The starting design is a nanobody that sits against a Rad60/SUMO-like domain-containing protein from Pseudovibrio, touching it with all three CDR loops and part of the framework.

Target sequence: MLHFENYDKLYDPSMLSVIRDGIVIFSDSTSLSSWLSKKWNISSSKKQQYNDGSVDDEIKMESIKKPNVRMNIMYRSNRTISFSRPPTTIEAAYMFCDQLRKDFPELNGKLIFVNEYGEIVRFPFDCSDDELCRRIGLDGEFHDHDLMQEMGLE

Starting nanobody: QVQLVESGGGLVQAGGSLRLSCAASGFNFRGAMMHWYRQAPGKEREWVAAIFVGLGLDHYADSVKGRFTISRDNAKNTVYLQMNSLKPEDTAVYYCNVRKYDRSRGRVAYWGQGTQVTVSS

Every structure and binding effect described here is computed, and none is measured. Residues are numbered sequentially along each chain, without an antibody numbering scheme.

In CDR2, the binder's F52 lies against target V114, G118 and L153, while its D58 pairs with target R76. CDR1 hydrogen-bonds to the target backbone, N28 at L153 and H35 at E116. In CDR3, R99 and R107 form salt bridges with target E116 and E119, respectively. This is the first working design, and each variant is compared with the working design of the moment.

## Position 108

Problem: In CDR3, V108 only grazes target Y117. What does V108→L do?

Solution: The predicted stability of the complex is essentially unchanged. Leucine grazes the tyrosine just as valine does, so the extra carbon seems to find nothing to cover. The working design keeps V108.

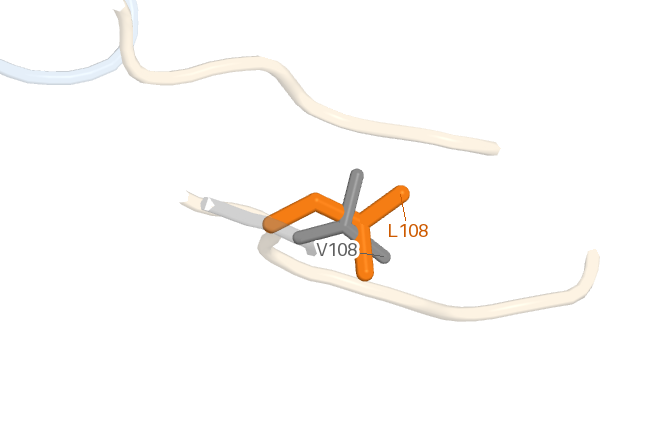
V108→L is shown with the old side chain gray and the new one orange; target residues, blue in other close-ups, are too distant to be drawn. Only one of the repeated predictions is pictured each time, with dashes for its possible hydrogen bonds; some don't hold up in repeat predictions, and the text doesn't count them.

## Positions 52 and 59

Problem: What happens when CDR2 trades two rings for small polar side chains, with F52→S and H59→T?

Solution: The pair is predicted to destabilize the complex greatly. Serine only brushes target V114 and gives up G118 and L153, while threonine loses histidine's faint contact with target S82. The salt bridge from binder K65 to target E58 also disappears. Losing the phenyl ring is the likeliest cause, though this variant cannot separate the mutations. Neither is kept.

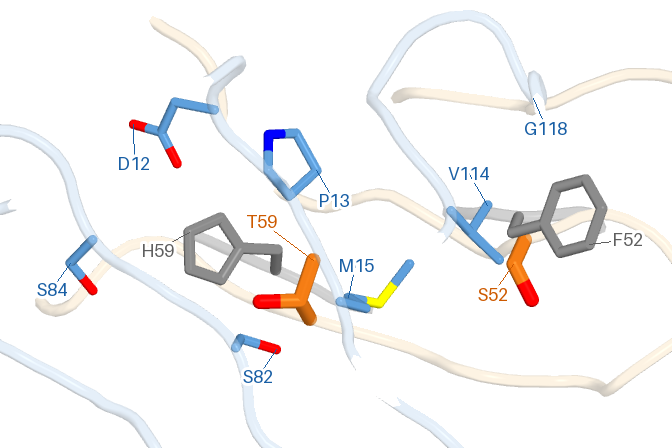
F52→S and H59→T are shown with target residues including P13, S82, V114 and G118.

## Position 59

Problem: How does H59→V fare on its own?

Solution: It is predicted to stabilize the complex. Where histidine skims target S82, valine rests against target P13. A compact hydrocarbon side chain suits the nonpolar ring of proline, which plausibly explains the gain. V59 enters the working design.

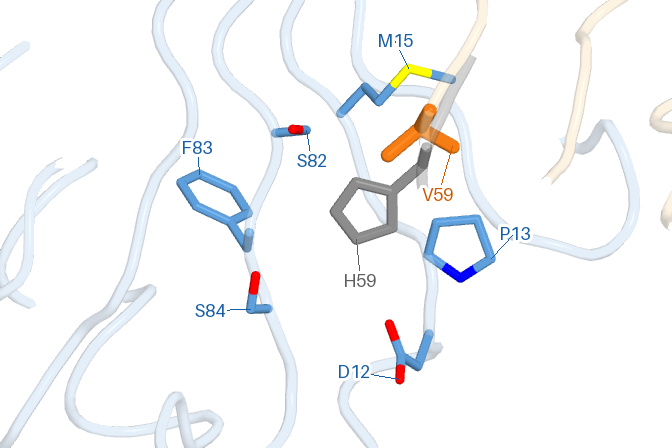
H59→V is shown near target P13, M15 and S82.

## Position 52

Problem: Isoleucine is hydrophobic, like phenylalanine, but has a different shape. What follows from F52→I?

Solution: A large destabilization is predicted. In the working design, F52 spans target V114, G118, I120 and L153, whereas isoleucine reaches only V114. Hydrophobicity alone appears insufficient, and the patch seems to need the breadth of a flat ring. F52 stays.

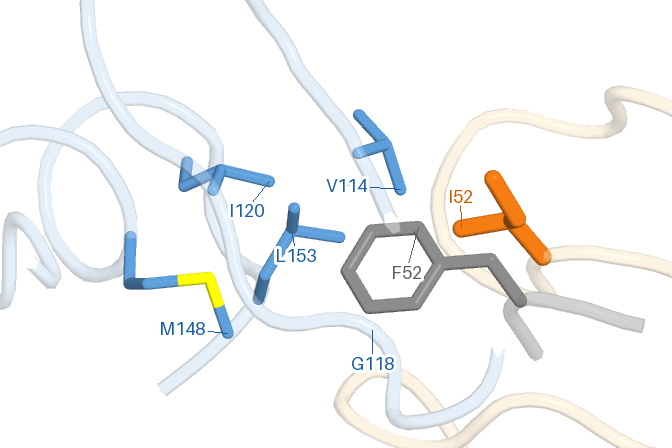
F52→I is shown with target V114, G118, I120, M148 and L153.

## Positions 57 and 101

Problem: L57→V shortens a CDR2 side chain, and Y101→F removes a hydroxyl in CDR3. What is their joint effect?

Solution: Together they are predicted to destabilize the complex. Valine keeps leucine's contact with target M15 and adds T80. Phenylalanine retains tyrosine's light touch on target E119 but loses that on G140, and binder R107 loses a hydrogen bond to target Y11. That bond may matter, but the cost cannot be assigned to either mutation. Both are dropped.

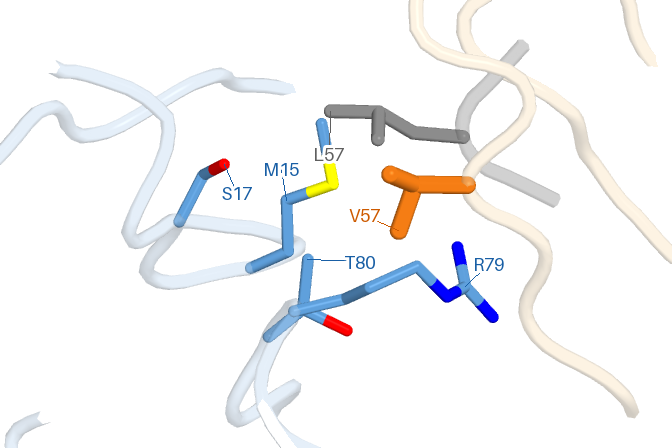
L57→V is shown beside target M15, S17, R79 and T80.

## Position 56

Problem: The backbone of G56, in CDR2, hydrogen-bonds to target R79. What does adding a methyl group with G56→A do?

Solution: The mutation is predicted to leave stability about where it is. Alanine makes the same backbone bond and gains no contact, so the methyl seems tolerated but idle. Glycine remains.

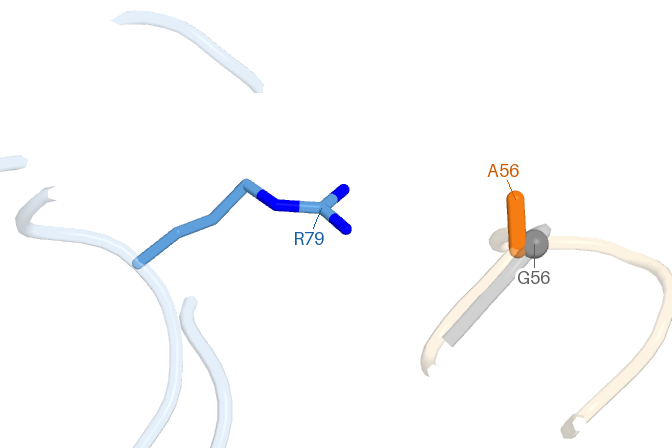
G56→A is shown next to target R79.

## Positions 52 and 56

Problem: How does the complex respond to F52→E combined with G56→T?

Solution: This variant is predicted to destabilize it severely. Glutamate makes only glancing contact with target V114 and G118, and threonine loses the backbone bond to target R79. Binder N28 also lets go of target L153, although some contacts form elsewhere. A charge is probably a poor substitute for a ring on a nonpolar patch, but either mutation could contribute. Neither is carried forward.

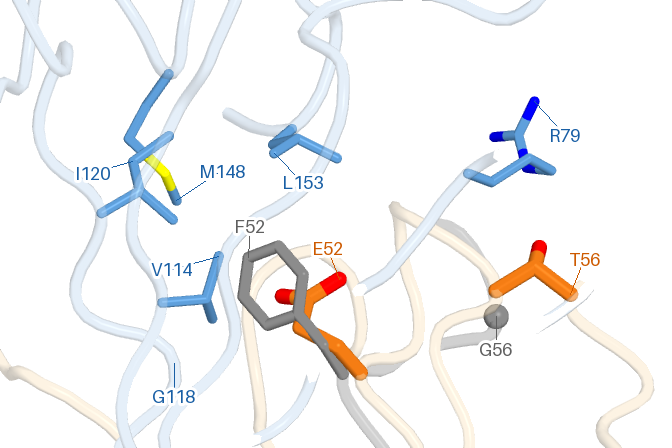
F52→E and G56→T are shown with target residues including R79, V114, G118 and L153.

## Position 107

Problem: Methionine is long and flexible like arginine, but uncharged. What comes of R107→M in CDR3?

Solution: The prediction is a much less stable complex. Arginine lies against target Y11 and Y117, hydrogen-bonds to Y11 and the L138 backbone, and pairs with E119. Methionine preserves only the Y117 contact, suggesting that the charged, hydrogen-bonding tip does much of the work. R107 is retained.

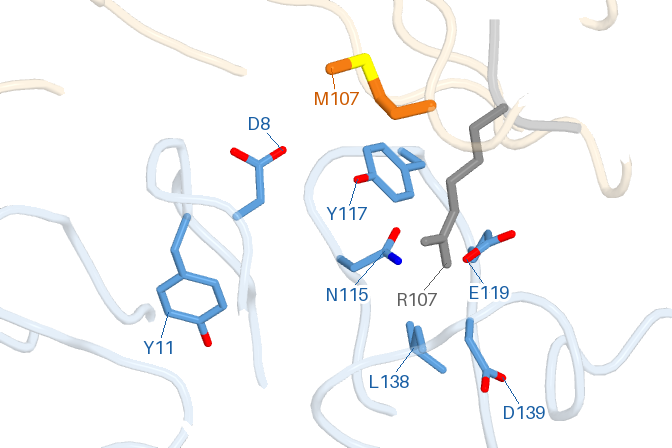
R107→M is shown among target Y11, Y117, E119 and L138.

## Position 101

Problem: Binder Y101 lightly touches target E119 and G140. What does Y101→R change?

Solution: Arginine here is predicted to stabilize the complex. It forms a salt bridge with target E119 and settles against G140, while framework K65 and N84 gain contacts with target Q48 and N51. Binder R107 gives up its own bridge to E119 and its bond to the target L138 backbone. A positive charge beside this acidic residue appears to be worth the trade, and R101 joins V59 in the working design.

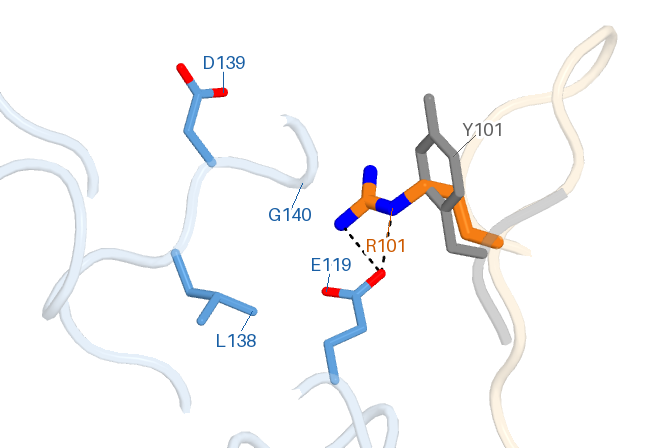
Y101→R is shown with target E119, L138, D139 and G140.

## Positions 59 and 101

Problem: What if V59→H restores the original histidine while R101→F puts a ring back in CDR3?

Solution: The combination is predicted to destabilize the complex. Histidine keeps target P13, exchanges M15 for S82 and hydrogen-bonds to the F83 backbone. Phenylalanine touches target E119 and H143 but cannot form a salt bridge, a role binder R107 resumes. Framework contacts with target Q48, Y50 and N51 vanish. Both mutations remove residues favored earlier, so both may share the cost. V59 and R101 stay.

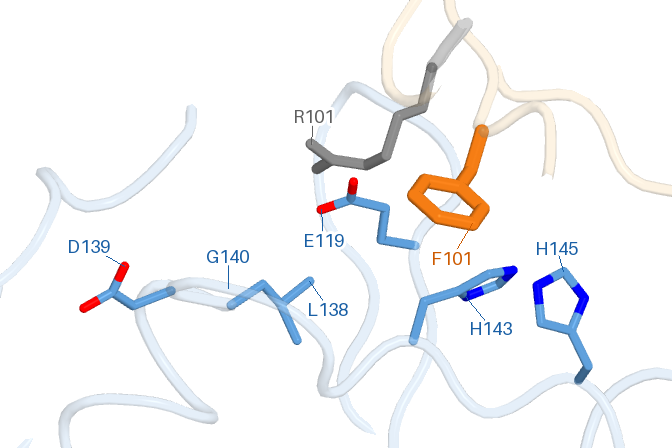
R101→F is shown near target E119, G140, H143 and H145.

## Position 107 again

Problem: With binder R101 now paired with target E119, what is the effect of R107→I?

Solution: It is predicted to destabilize the complex. Isoleucine holds on to target Y117 but loses arginine's packing and hydrogen bond with Y11. Arginine thus seems useful here even without its salt bridge, perhaps for its reach and polar tip, and the working design keeps it.

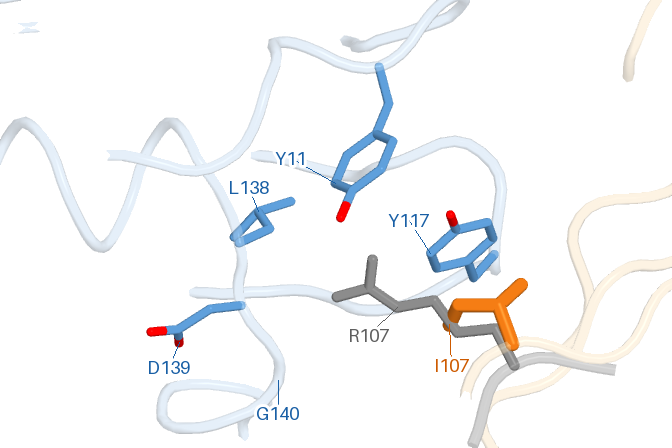
R107→I is shown with target Y11, Y117 and L138.

## Position 31

Problem: In CDR1, G31 sits at the edge of contact with target G118, M148 and L153. How does G31→R fare?

Solution: A sharp loss of stability is predicted. Arginine does lean on target M148 and L153, but binder N28 loses its bond to the L153 backbone, and framework Y60 and K65 part from target Y50 and Q48. The added bulk may shift how the whole nanobody sits. The mutation is discarded.

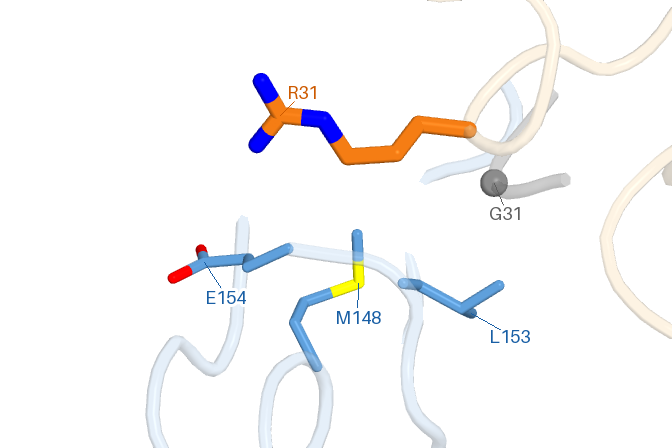
G31→R is shown beside target M148, L153 and E154.

## Position 31 again

Problem: What about a smaller, uncharged side chain, with G31→V?

Solution: Valine too is predicted to destabilize the complex greatly. Its contacts are as faint as glycine's, and binder N28, Y60 and K65 suffer the same losses as with arginine. Since such different residues behave alike, the position probably depends on glycine's small size or backbone freedom. G31 stays.

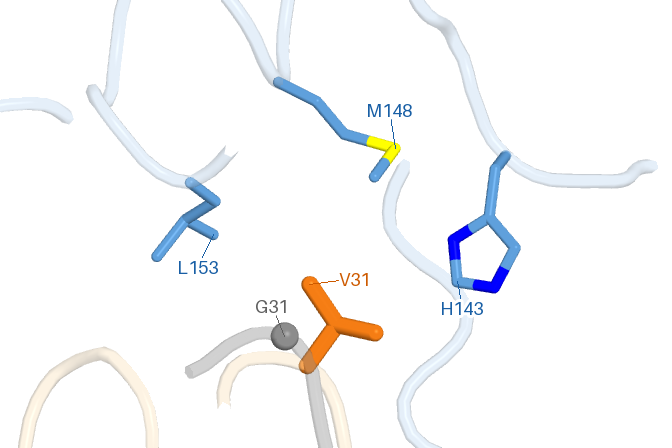
G31→V is shown beside target H143, M148 and L153.

## Positions 99 and 100

Problem: In CDR3, R99→K conserves a charge while K100→F replaces one with a ring. What do they do together?

Solution: They are predicted to stabilize the complex. Their own contacts do not explain why: lysine, like arginine, lies against target E116 and Y117 and pairs with E116, and position 100 still only brushes Y117. Elsewhere, binder M33, R101 and R107 gain contacts with target Y117, H143 and E119, respectively, so the loops may settle more snugly. Neither mutation can be credited alone, and both enter the working design.

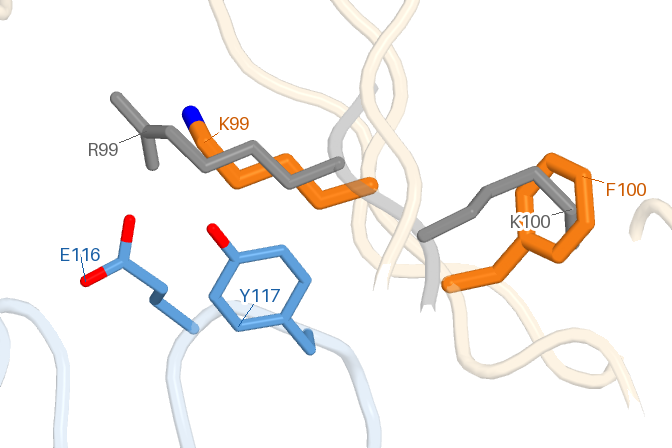
R99→K and K100→F are shown with target E116 and Y117.

## Position 56 again

Problem: What happens when G56→R places a long, charged side chain in CDR2?

Solution: The mutation is predicted to destabilize the complex by a wide margin. Its own backbone bond to target R79 survives, but that of neighboring binder L55 is lost, along with framework contacts to target Y50 and Q48. Because alanine is tolerated, bulk or repulsion from R79 is a likelier cause than a strict need for glycine. G56 is kept.

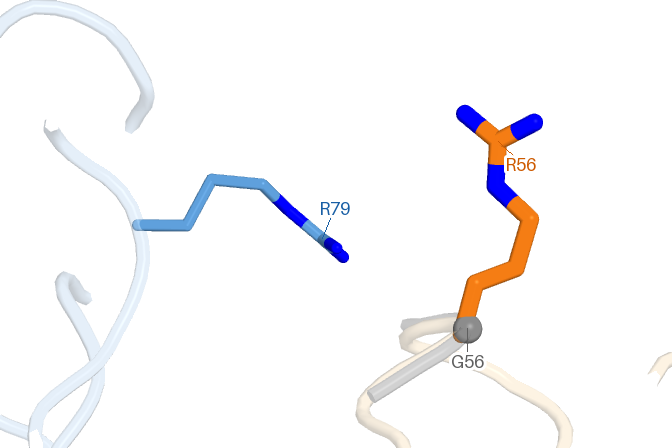
G56→R is shown next to target R79.

## What this target wants

The best design carries H59→V, R99→K, K100→F and Y101→R. It is predicted to form a far more stable complex than the starting nanobody, and its interface is modelled with confidence.

Final nanobody: QVQLVESGGGLVQAGGSLRLSCAASGFNFRGAMMHWYRQAPGKEREWVAAIFVGLGLDVYADSVKGRFTISRDNAKNTVYLQMNSLKPEDTAVYYCNVKFRDRSRGRVAYWGQGTQVTVSS

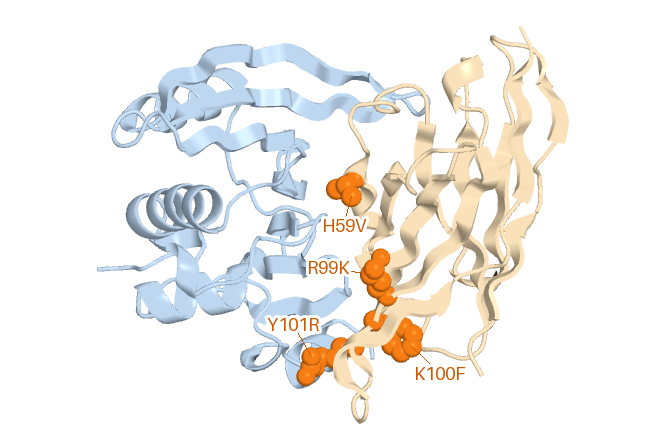
The whole final complex is shown with the target pale blue, the binder pale orange and the side chains that differ from the start as orange spheres.

The predictions favor a binder that covers nonpolar target surface with well-fitted side chains: a phenyl ring at 52 across target V114, G118, I120 and L153, and a compact valine at 59 against target P13 and M15. They also favor positive charge in CDR3, with K99 facing target E116, and R101 and R107 gathered around target E119. Lysine at 99 and phenylalanine at 100 are supported only as a pair.

Small residues are favored beside the hydrogen bonds to target L153 and R79, namely glycine at binder position 31 and glycine or alanine at 56. The predictions argue against giving up the ring at 52, replacing arginine at 107 with a nonpolar side chain, adding bulk at 31, or placing arginine at 56.